Antibody Fv variants against phosphoheptose isomerase

The target was a bacterial phosphoheptose isomerase: MPPSFQAQLDASLSVLGALGHQAAQIEAIAARIRDTVLSGHMLLTCGNGGSATDAQHLAEELIGRYRGNRRALPAVALTADSAALTCIANDFGYEAVFARQVEGLGRPGDLLVCFSTSGNSPNIIAALRAARARGVGSIALLGKDGGAARTLADLALVVPATDTARIQEAHLQVLHYICEVVEVAMV

The starting Fv, numbered sequentially along each chain, was: VH: QVQLVQSGAEVKKPGSSVKVSCKASGYTSRYDEQHWVRQAPGQGLEWMGIIFLINGKAYYNQRFKGRVTITADESTSTAYMELSSLRSEDTAVYYCARDDFFTGVMAYWGQGTLVTVSS VL: DIVMTQTPLSLSVTPGQPASISCRSSQSLPENNGNSNRHWYLQKPGQSPQLLIYKQSNKFSGVPDRFSGSGSGTDFTLKISRVEAEDVGVYYCMQDDRYSITFGQGTKLEIK

Predicted structure:
Amino acid sequence: MPPSFQAQLDASLSVLGALGHQAAQIEAIAARIRDTVLSGHMLLTCGNGGSATDAQHLAEELIGRYRGNRRALPAVALTADSAALTCIANDFGYEAVFARQVEGLGRPGDLLVCFSTSGNSPNIIAALRAARARGVGSIALLGKDGGAARTLADLALVVPATDTARIQEAHLQVLHYICEVVEVAMV
Amino acid sequence: QVQLVQSGAEVKKPGSSVKVSCKASGYTSRYDEQHWVRQAPGQGLEWMGIIFLINGKAYYNQRFKGRVTITADESTSTAYMELSSLRSEDTAVYYCARDDFFTGVMAYWGQGTLVTVSS
Amino acid sequence: DIVMTQTPLSLSVTPGQPASISCRSSQSLPENNGNSNRHWYLQKPGQSPQLLIYKQSNKFSGVPDRFSGSGSGTDFTLKISRVEAEDVGVYYCMQDDRYSITFGQGTKLEIK
């Protein structure tokens, strides 16, 4: 039997409600992202599958706009250039698809933001390690138990849920909060 | 898992140089980081430096004042540590150590190479 | 440079009894969700060091459940709930400040 819509809605509300217990961490993540882009440093975003769309969503809200007209802010999603992705995957392996872009684009003071529901995808782990090698800071938005990425990133948020869909809903809520924090700072 | 095999013991005179090799086999990644750590007889562990295998950049413990050079050769899966202007206090066992891909922390160690510096 | 100071420097334990080793850093280390860049190693007699606990409280693969780590601020601790004969050796704490790594002076654990 498929679940009722009400049952799925209740699961979403439960997961989103639990984010309140991590408000301080969410605020710290938002502040770090705000400070990076306002100082002129680049935000690099990445993720797989549905989390790739979250990475692109965050980047476009900054380089495009979220709500009001304001200057473009420096952000690029490492998921967006399909030619780069296929070239890197073919020549260097799928593990390298984000890491090699961090190697080429990242500079000290820049910030990598990874979206990963498991925290264990090798291409996310490699990106975090490439960030370390380049002096690029890192943030991981995670789910489940946070995986290996939880301990590799400079800051991490672990959504306490096991269902990928519920985790990604929570990541979107946090993503929009980050955009609000940046918007207010641009006044 | 990665296995690290180091070159054999060496006896050197003060003022000379030593170059220790560390060959990796098994699972490896270009995103791994590799360290060198030494241990003088009866003493604790002293970190010497790190090399990032993705770009070949190395960073060193400043206490060695530029006497250490760490390099890697991807084609042979071998890293090297060269210590110059040797002194008697450089007598130690020299370890290479590689971090674990998922944790990012030093986890896999070579067997150690004894370097003896004596007149 | 961050100095790591271990206490005690030597510990003699009856088999089956608990043991605790403390490490103090010269300055506070950043924490993120209970993790910080401080780790514990064991060097058994005649062997290379082996990783026990990474990033404060995480057990490395293959490490028995009797080992645990904790910490806050400048202090962190390795605990062994029931010491076994195979646990003898020298224990080192270590901190990783990105490109600067320092070890504690070591704690020798012996069986009484």
């Amino acid at each position: 039997m498929p679940p009722s819509f009400q049952a799925q809605l209740d699961a979403s509300l439960s997961v989103l409600g639990a984010l309140g217990h991590q408000a301080a961490q969410i605020e710290a993540i938002a502040a770090r992202i705000r400070d990076t882009v306002l100082s002129g440093h680049m935000l690099l975003t990445c993720g797989n599958g549905g989390s790739a769309t979250d990475a692109q969503h965050l980047a476009e809200e900054l380089i495009g706009r979220y709500r009001g007209n304001r200057r473009a802010l420096p952000a690029v999603a490492l998921t967006a250039d399909s030619a780069a992705l296929t070239c890197i995957a073919n020549d260097f392996g799928y593990e390298a698809v984000f890491a090699r872009q961090v190697e080429g684009l990242g500079r000290p003071g820049d910030l990598l933001v990874c979206f990963s529901t498991s925290g264990n995808s090798p291409n996310i782990i490699a990106a975090l390690r490439a960030a370390r090698a380049r002096g690029v800071g890192s943030i991981a938005l995670l789910g489940k138990d946070g995986g290996a990425a939880r301990t590799l990133a400079d800051l991490a948020l672990v959504v306490p849920a096991t269902d990928t869909a519920r985790i990604q809903e929570a990541h979107l809520q946090v993503l929009h909060y980050i955009c609000e924090v940046v918007e207010v700072a641009m006044v | 898992q990665v296995q690290l095999v180091q070159s054999g013991a060496e006896v050197k005179k003060p003022g000379s140089s030593v170059k220790v090799s560390c060959k990796a086999s098994g699972y490896t990644s270009r995103y791994d980081e590799q360290h060198w750590v030494r241990q003088a007889p009866g003493q604790g562990l002293e970190w010497m430096g790190i090399i990032f295998l993705i770009n070949g950049k190395a960073y060193y413990n400043q206490r060695f004042k530029g006497r250490v050079t760490i390099t890697a050769d991807e084609s042979t899966s071998t890293a090297y540590m060269e210590l110059s202007s040797l002194r008697s206090e450089d007598t130690a066992v020299y370890y290479c150590a590689r971090d674990d891909f998922f944790t990012g922390v030093m986890a896999y160690w070579g067997q150690g190479t004894l370097v003896t510096v004596s007149s | 440079d961050i100095v790591m100071t271990q206490t005690p420097l030597s510990l003699s334990v009856t088999p089956g009894q608990p043991a605790s080793i403390s490490c103090r850093s010269s300055q506070s280390l950043p924490e993120n969700n209970g993790n910080s860049n401080r780790h514990w190693y064991l060097q058994k007699p005649g062997q290379s060091p082996q990783l026990l606990i990474y990033k404060q409280s995480n057990k490395f693969s293959g490490v028995p459940d009797r080992f645990s780590g904790s910490g806050s601020g400048t202090d962190f601790t390795l605990k062994i709930s029931r010491v076994e004969a195979e646990d003898v050796g020298v224990y080192y704490c270590m901190q990783d400040d990105r490109y600067s790594i320092t070890f504690g002076q070591g704690t020798k654990l012996e069986i009484k």

All structures and binding outcomes described here were computed, not measured.

The first variant was H:R30H/H:F101L/H:G104R (H: and L: mark the antibody's heavy and light chains; target residues have no prefix). H:R30 had formed a salt bridge with E103. H:F101 had rested against E95, P122, I125, A126 and R129, its backbone hydrogen-bonding to R129, while H:G104 only grazed R129 and L152. Against the starting design, predicted binding was far weaker. The variant could not be placed on the target with confidence. Shrinking the phenylalanine or putting an arginine beside R129 could have hurt, but no single change could be blamed.

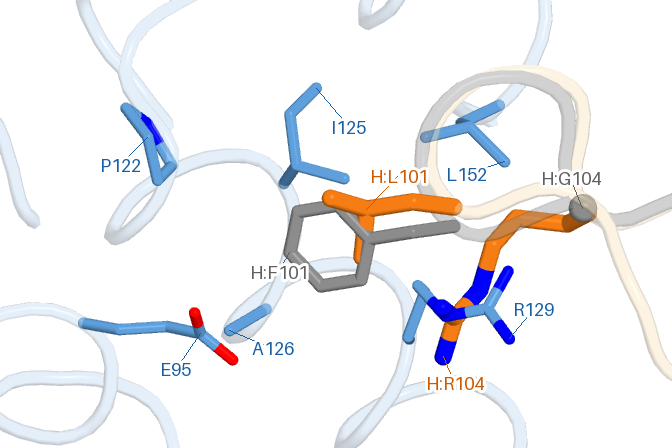
H:F101L/H:G104R are overlaid on the starting pose near E95, P122, I125, A126, R129 and L152, with old side chains gray, new ones orange and target residues blue. Here and below, any dashes link polar atoms that lie close in one sampled model; the text goes by what most predictions agree on, which may be fewer bonds.

L:N32R changed a CDR-L1 asparagine that had hydrogen-bonded to Q25 and touched L155. The starting design was predicted to be outperformed, and this variant became the current lead. The arginine formed a salt bridge with D154, and neighboring L:N33 gained hydrogen bonds to Q25, R150 and A153. The new charge pair and a better seated loop probably outweighed the loss of a salt bridge between L:D96 and R132.

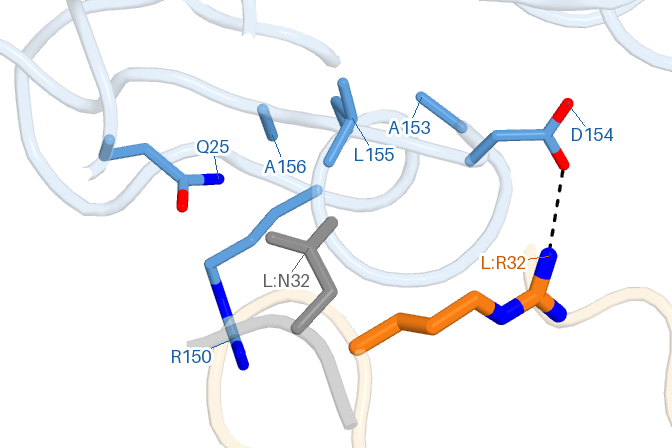
L:N32R is shown with Q25, R150, A153, D154 and L155.

H:F102D put an acid in place of a CDR-H3 ring that had lain against I125 and A148. The variant was dropped, as it was predicted to bind worse. The aspartate reached only A148, and H:F101 lost contact with P122. A short, charged side chain was probably poor cover for this nonpolar patch.

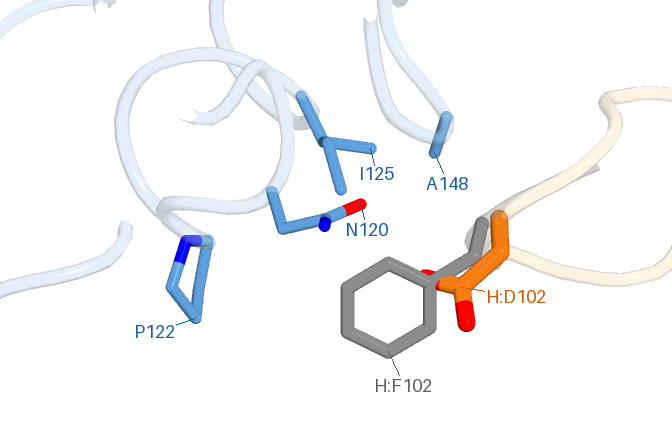
H:F102D is shown with N120, P122, I125 and A148.

H:E33T replaced the CDR-H1 glutamate that had leaned on R132 and formed a salt bridge with it. Compared with the current lead, computed binding was far weaker. The threonine merely brushed R129, suggesting that the acid's pairing with R132 mattered.

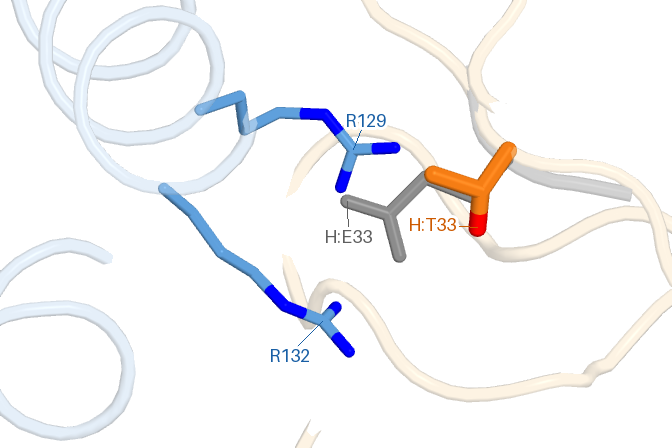
H:E33T appears beside R129 and R132.

L:K55Q altered a CDR-L2 lysine that had touched T151 and hydrogen-bonded to its backbone. The current lead was expected to remain the better binder. Glutamine kept the contact but lost the bond. Lysine's longer reach and charged amino group likely made it the better donor to a backbone carbonyl.

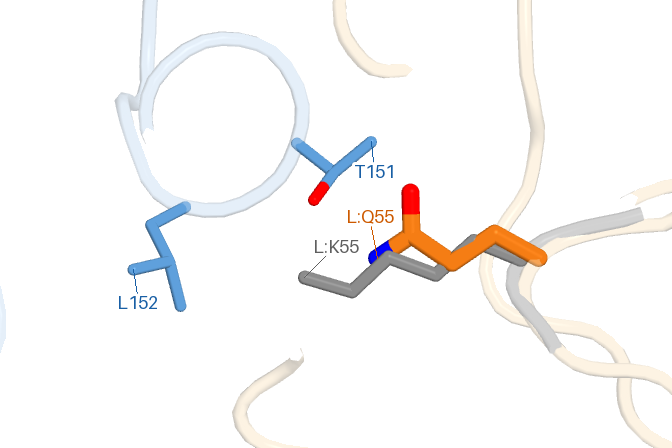
L:K55Q appears beside T151 and L152.

H:F102E placed a longer acid where the phenylalanine had met I125 and A148. This variant was set aside for worse predicted binding. Glutamate touched I125 but not A148, while H:Y31 lost its packing against R129 and L:N33 lost a hydrogen bond to R150. Together, the two acids suggested that the patch preferred a large hydrophobic group.

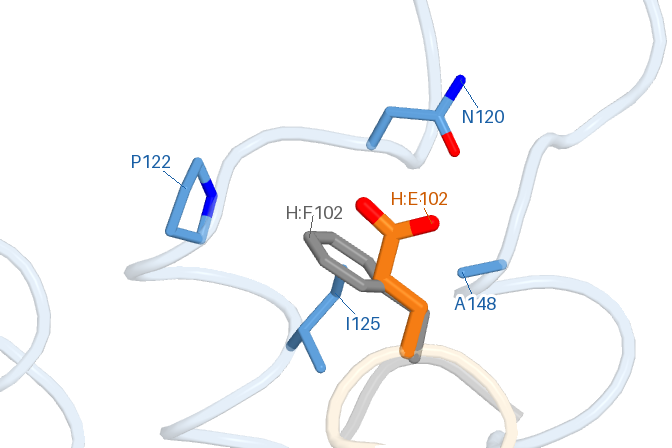
H:F102E is drawn with N120, P122, I125 and A148.

L:K55L exchanged the lysine bonded to the T151 backbone for leucine. Relative to the current lead, modelled binding was weaker. Like glutamine, leucine still lay against T151 without making the hydrogen bond, so filling the space was apparently not enough.

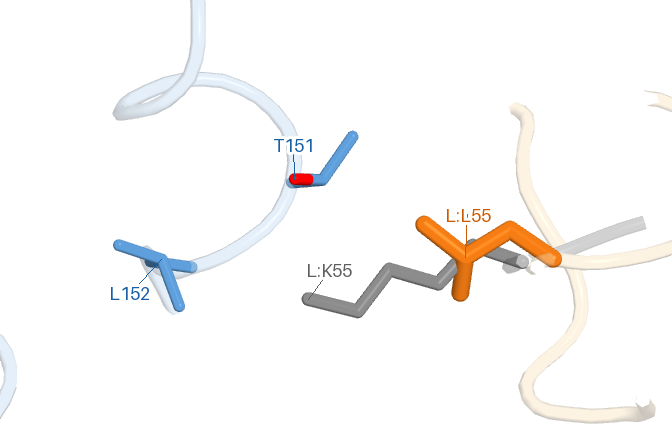
L:K55L is drawn with T151 and L152.

H:E33A cut the glutamate paired with R132 back to a methyl group. The prediction left the current lead as the better binder. Alanine only skimmed R129, the salt bridge was gone, and H:Y31 no longer packed against R129. The missing charge pair fitted both the alanine and threonine results, although the contacts did not explain why threonine cost more.

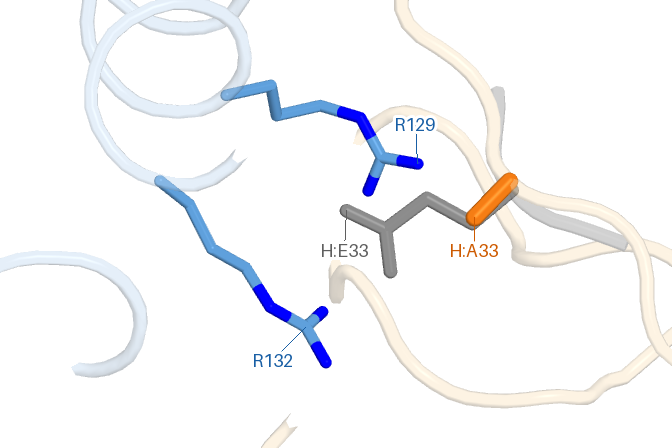
H:E33A is shown with R129 and R132.

H:Y31W/H:I54R/H:D100Q changed all three heavy-chain CDRs. H:Y31 had contacted A96, A99, A126, R129 and A130, with hydrogen bonds to E103 and R129. H:I54 had sat against E103 and A130, and the H:D100 backbone had bonded to R129. The variant was discarded, with far worse predicted binding. No reliable binding arrangement emerged. Tryptophan may have crowded the alanine-lined surface, or arginine may have been repelled by the target's arginines, but the effects could not be separated.

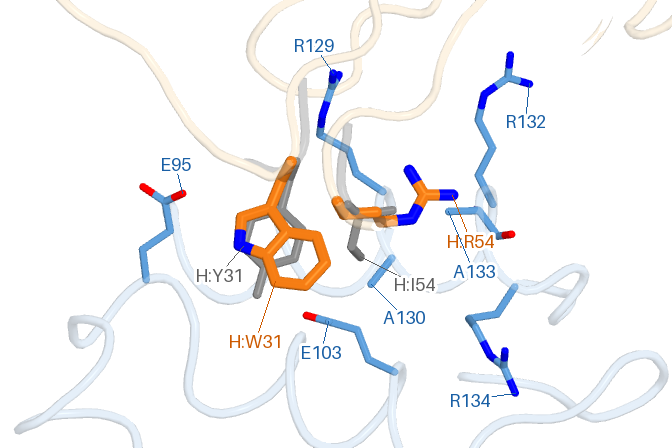
H:Y31W/H:I54R are overlaid on the current lead's pose near E103, R129, A130, R132 and R134.

H:S29K lengthened a CDR-H1 residue that had hydrogen-bonded to E95. Predicted binding was about equivalent to that of the current lead, which stayed in place. Lysine formed a salt bridge with E95, but H:Y31 lost its bond to E103 and its contact with A130, and H:D32 lost a salt bridge to R129. The gain and losses plausibly cancelled.

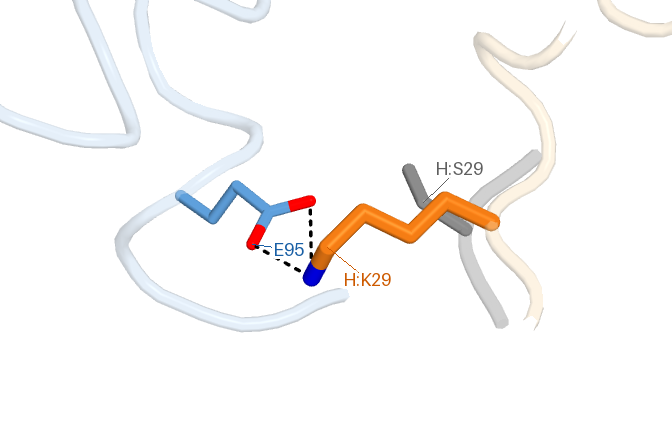
H:S29K appears beside E95.

H:S29K/H:E33Q/L:N33M changed the serine bonded to E95, the glutamate paired with R132, and a CDR-L1 asparagine. That asparagine had hydrogen-bonded to Q25 and the backbones of R150, A153 and A156, and had touched L155. The current lead was predicted to be the better binder by a wide margin. H:K29 again paired with E95, but H:Q33 scarcely reached R129 or R132, and L:M33 kept only a contact with A156. H:Y31 also lost contacts, although L:D96 and L:Y99 gained bonds to R132. Since H:S29K alone had been neutral, the lost charge, the lost backbone bonds, or both were the likely cause.

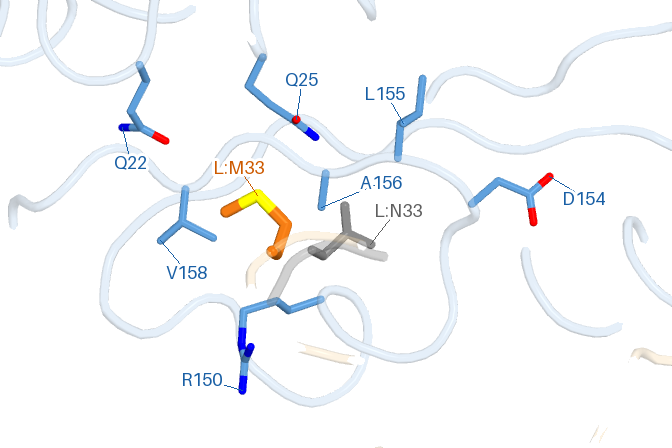
L:N33M is shown with Q25, R150, D154, L155 and A156.

L:N35V replaced a CDR-L1 asparagine that had only brushed R150 and T151. The variant was a keeper, predicted to bind better, and the change joined L:N32R in the current lead. Valine settled against T151 and L:K55 gained a hydrogen bond to the same residue, though H:D32 lost its salt bridge with R129. A compact nonpolar side chain probably suited the threonine's methyl group.

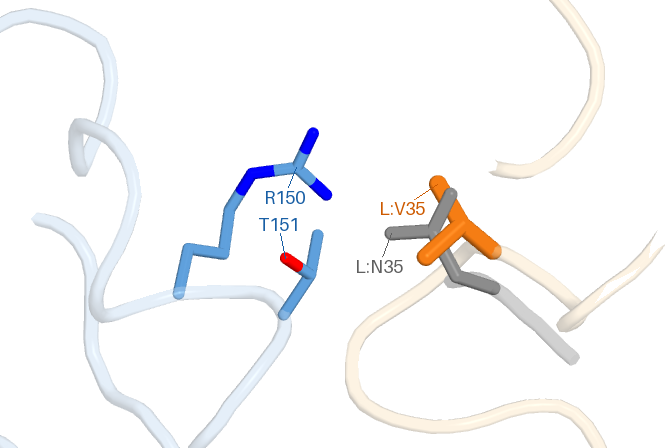
L:N35V appears beside R150 and T151.

H:D32Q removed the charge from a CDR-H1 aspartate that by now hardly touched R129. Against the current lead, computed binding was about the same, and the variant was not adopted. Glutamine stayed equally peripheral, and H:E33 lost some packing against R132. The aspartate's charge seemed to contribute little in this setting.

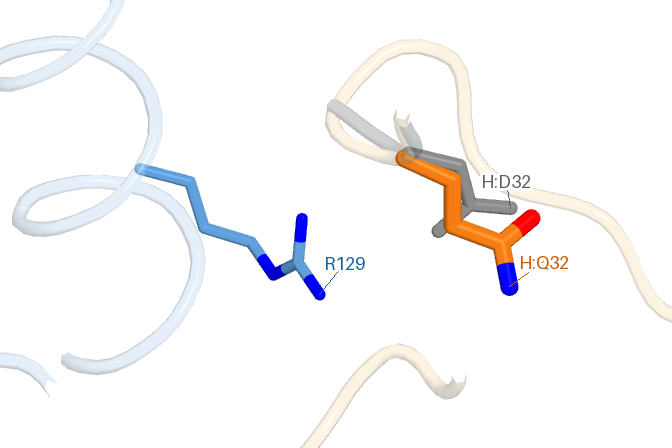
H:D32Q is drawn with R129.

H:D100W put a large ring at a CDR-H3 position that had only a glancing contact with R129. The current lead was expected to remain by far the better binder. Tryptophan made no more contact than aspartate had. L:K55 lost its bond to the T151 backbone, while L:R32, L:V35 and L:R98 gained contacts. These shifts did not explain so large a loss; the aspartate may have helped to shape the loop.

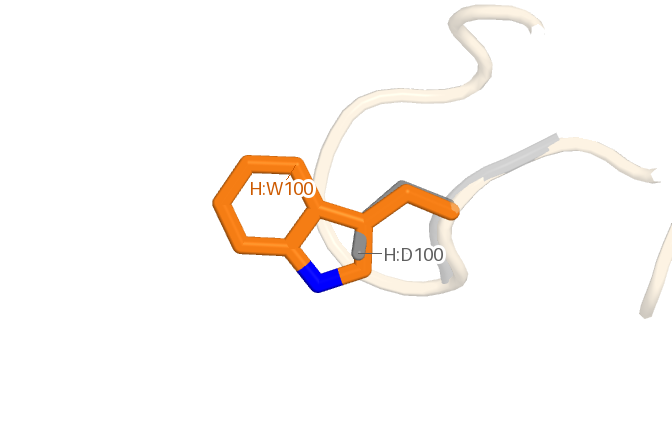
H:D100W is shown with no target residue close enough to draw.

H:D32Q/H:G104N/L:N37L combined changes at loosely engaged positions. H:D32 had grazed R129, H:G104 in CDR-H3 had grazed R129 and L152, and L:N37 in CDR-L1 had made no lasting contact. The variant was kept for better predicted binding, and all three changes entered the current lead. H:N104 now pressed against R129 and L152, and L:L37 against T151. H:E33 added a salt bridge to R129 and CDR-L1 made further contacts with R150 and T151, while H:Y31, H:E33 and H:F102 each gave up some packing. As H:D32Q alone had been neutral, gap filling by the other two changes was a plausible explanation, though neither was tested separately.

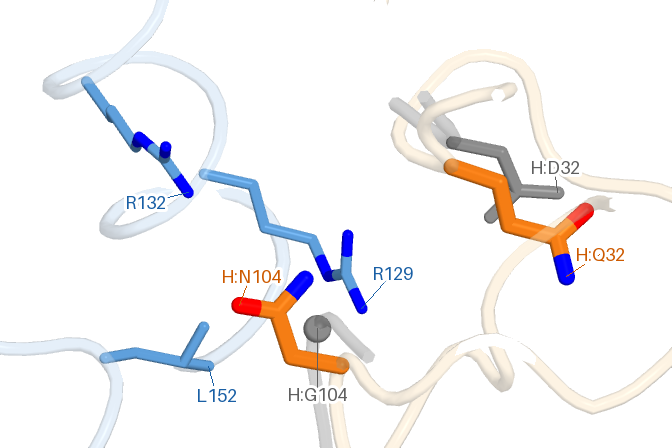
H:D32Q/H:G104N are shown with R129, R132 and L152.

L:R98A trimmed a CDR-L3 arginine that had formed a salt bridge with D154. It had also touched R132 and bonded to it through its own backbone, bringing two positive charges close together. Modelled binding roughly matched that of the current lead, so the arginine stayed. Alanine made no consistent contact, but H:N104 gained a hydrogen bond to R132 and H:Y31 regained packing against E103. These gains and the relief of repulsion may have offset the lost salt bridge.

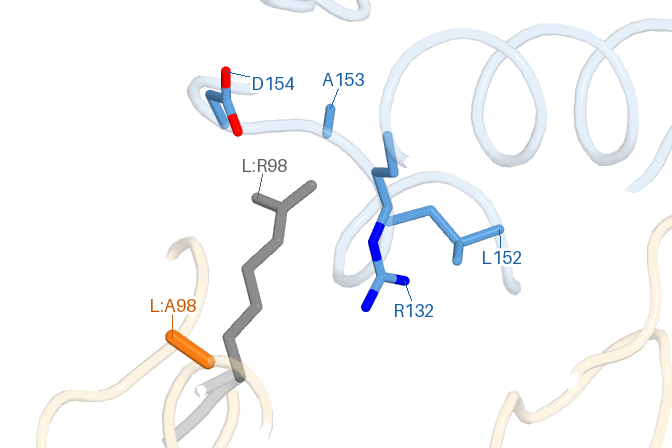
L:R98A is drawn with R132, L152, A153 and D154.

The best design overall carried H:D32Q/H:G104N/L:N32R/L:N35V/L:N37L. It was predicted to bind far better than the starting design, with a confidently modelled interface.

Its sequence was: VH: QVQLVQSGAEVKKPGSSVKVSCKASGYTSRYQEQHWVRQAPGQGLEWMGIIFLINGKAYYNQRFKGRVTITADESTSTAYMELSSLRSEDTAVYYCARDDFFTNVMAYWGQGTLVTVSS VL: DIVMTQTPLSLSVTPGQPASISCRSSQSLPERNGVSLRHWYLQKPGQSPQLLIYKQSNKFSGVPDRFSGSGSGTDFTLKISRVEAEDVGVYYCMQDDRYSITFGQGTKLEIK

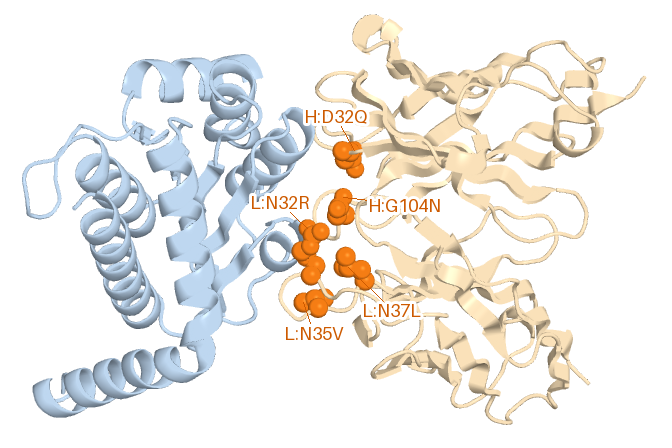
The whole final complex is shown with the target pale blue, the binder pale orange and side chains that differ from the start as orange spheres.

The predictions favored a heavy chain that gripped the helical surface around R129 and R132. That meant glutamate at H:33 to pair with those arginines and a hydrophobic ring at H:102 against I125. H:Y31, H:I54 and H:F101 covered the neighboring surface and H:R30 paired with E103, although these were changed only in combination. Aspartate was strongly preferred to tryptophan at H:100, despite making little direct contact.

Along the stretch from R150 to A156, the predictions favored hydrogen-bond donors and snug packing: lysine at L:55, valine at L:35 and probably asparagine at L:33, with L:L37 and H:N104 supported only as part of a set. Arginine was preferred at L:32, though in the final model it lay against T151 and no longer paired with D154. Positions H:29, H:32 and L:98 tolerated the changes tried. The predictions argued against putting acids on the nonpolar patch, removing the charge at H:33, and trading hydrogen bonds to the target's backbone for packing alone.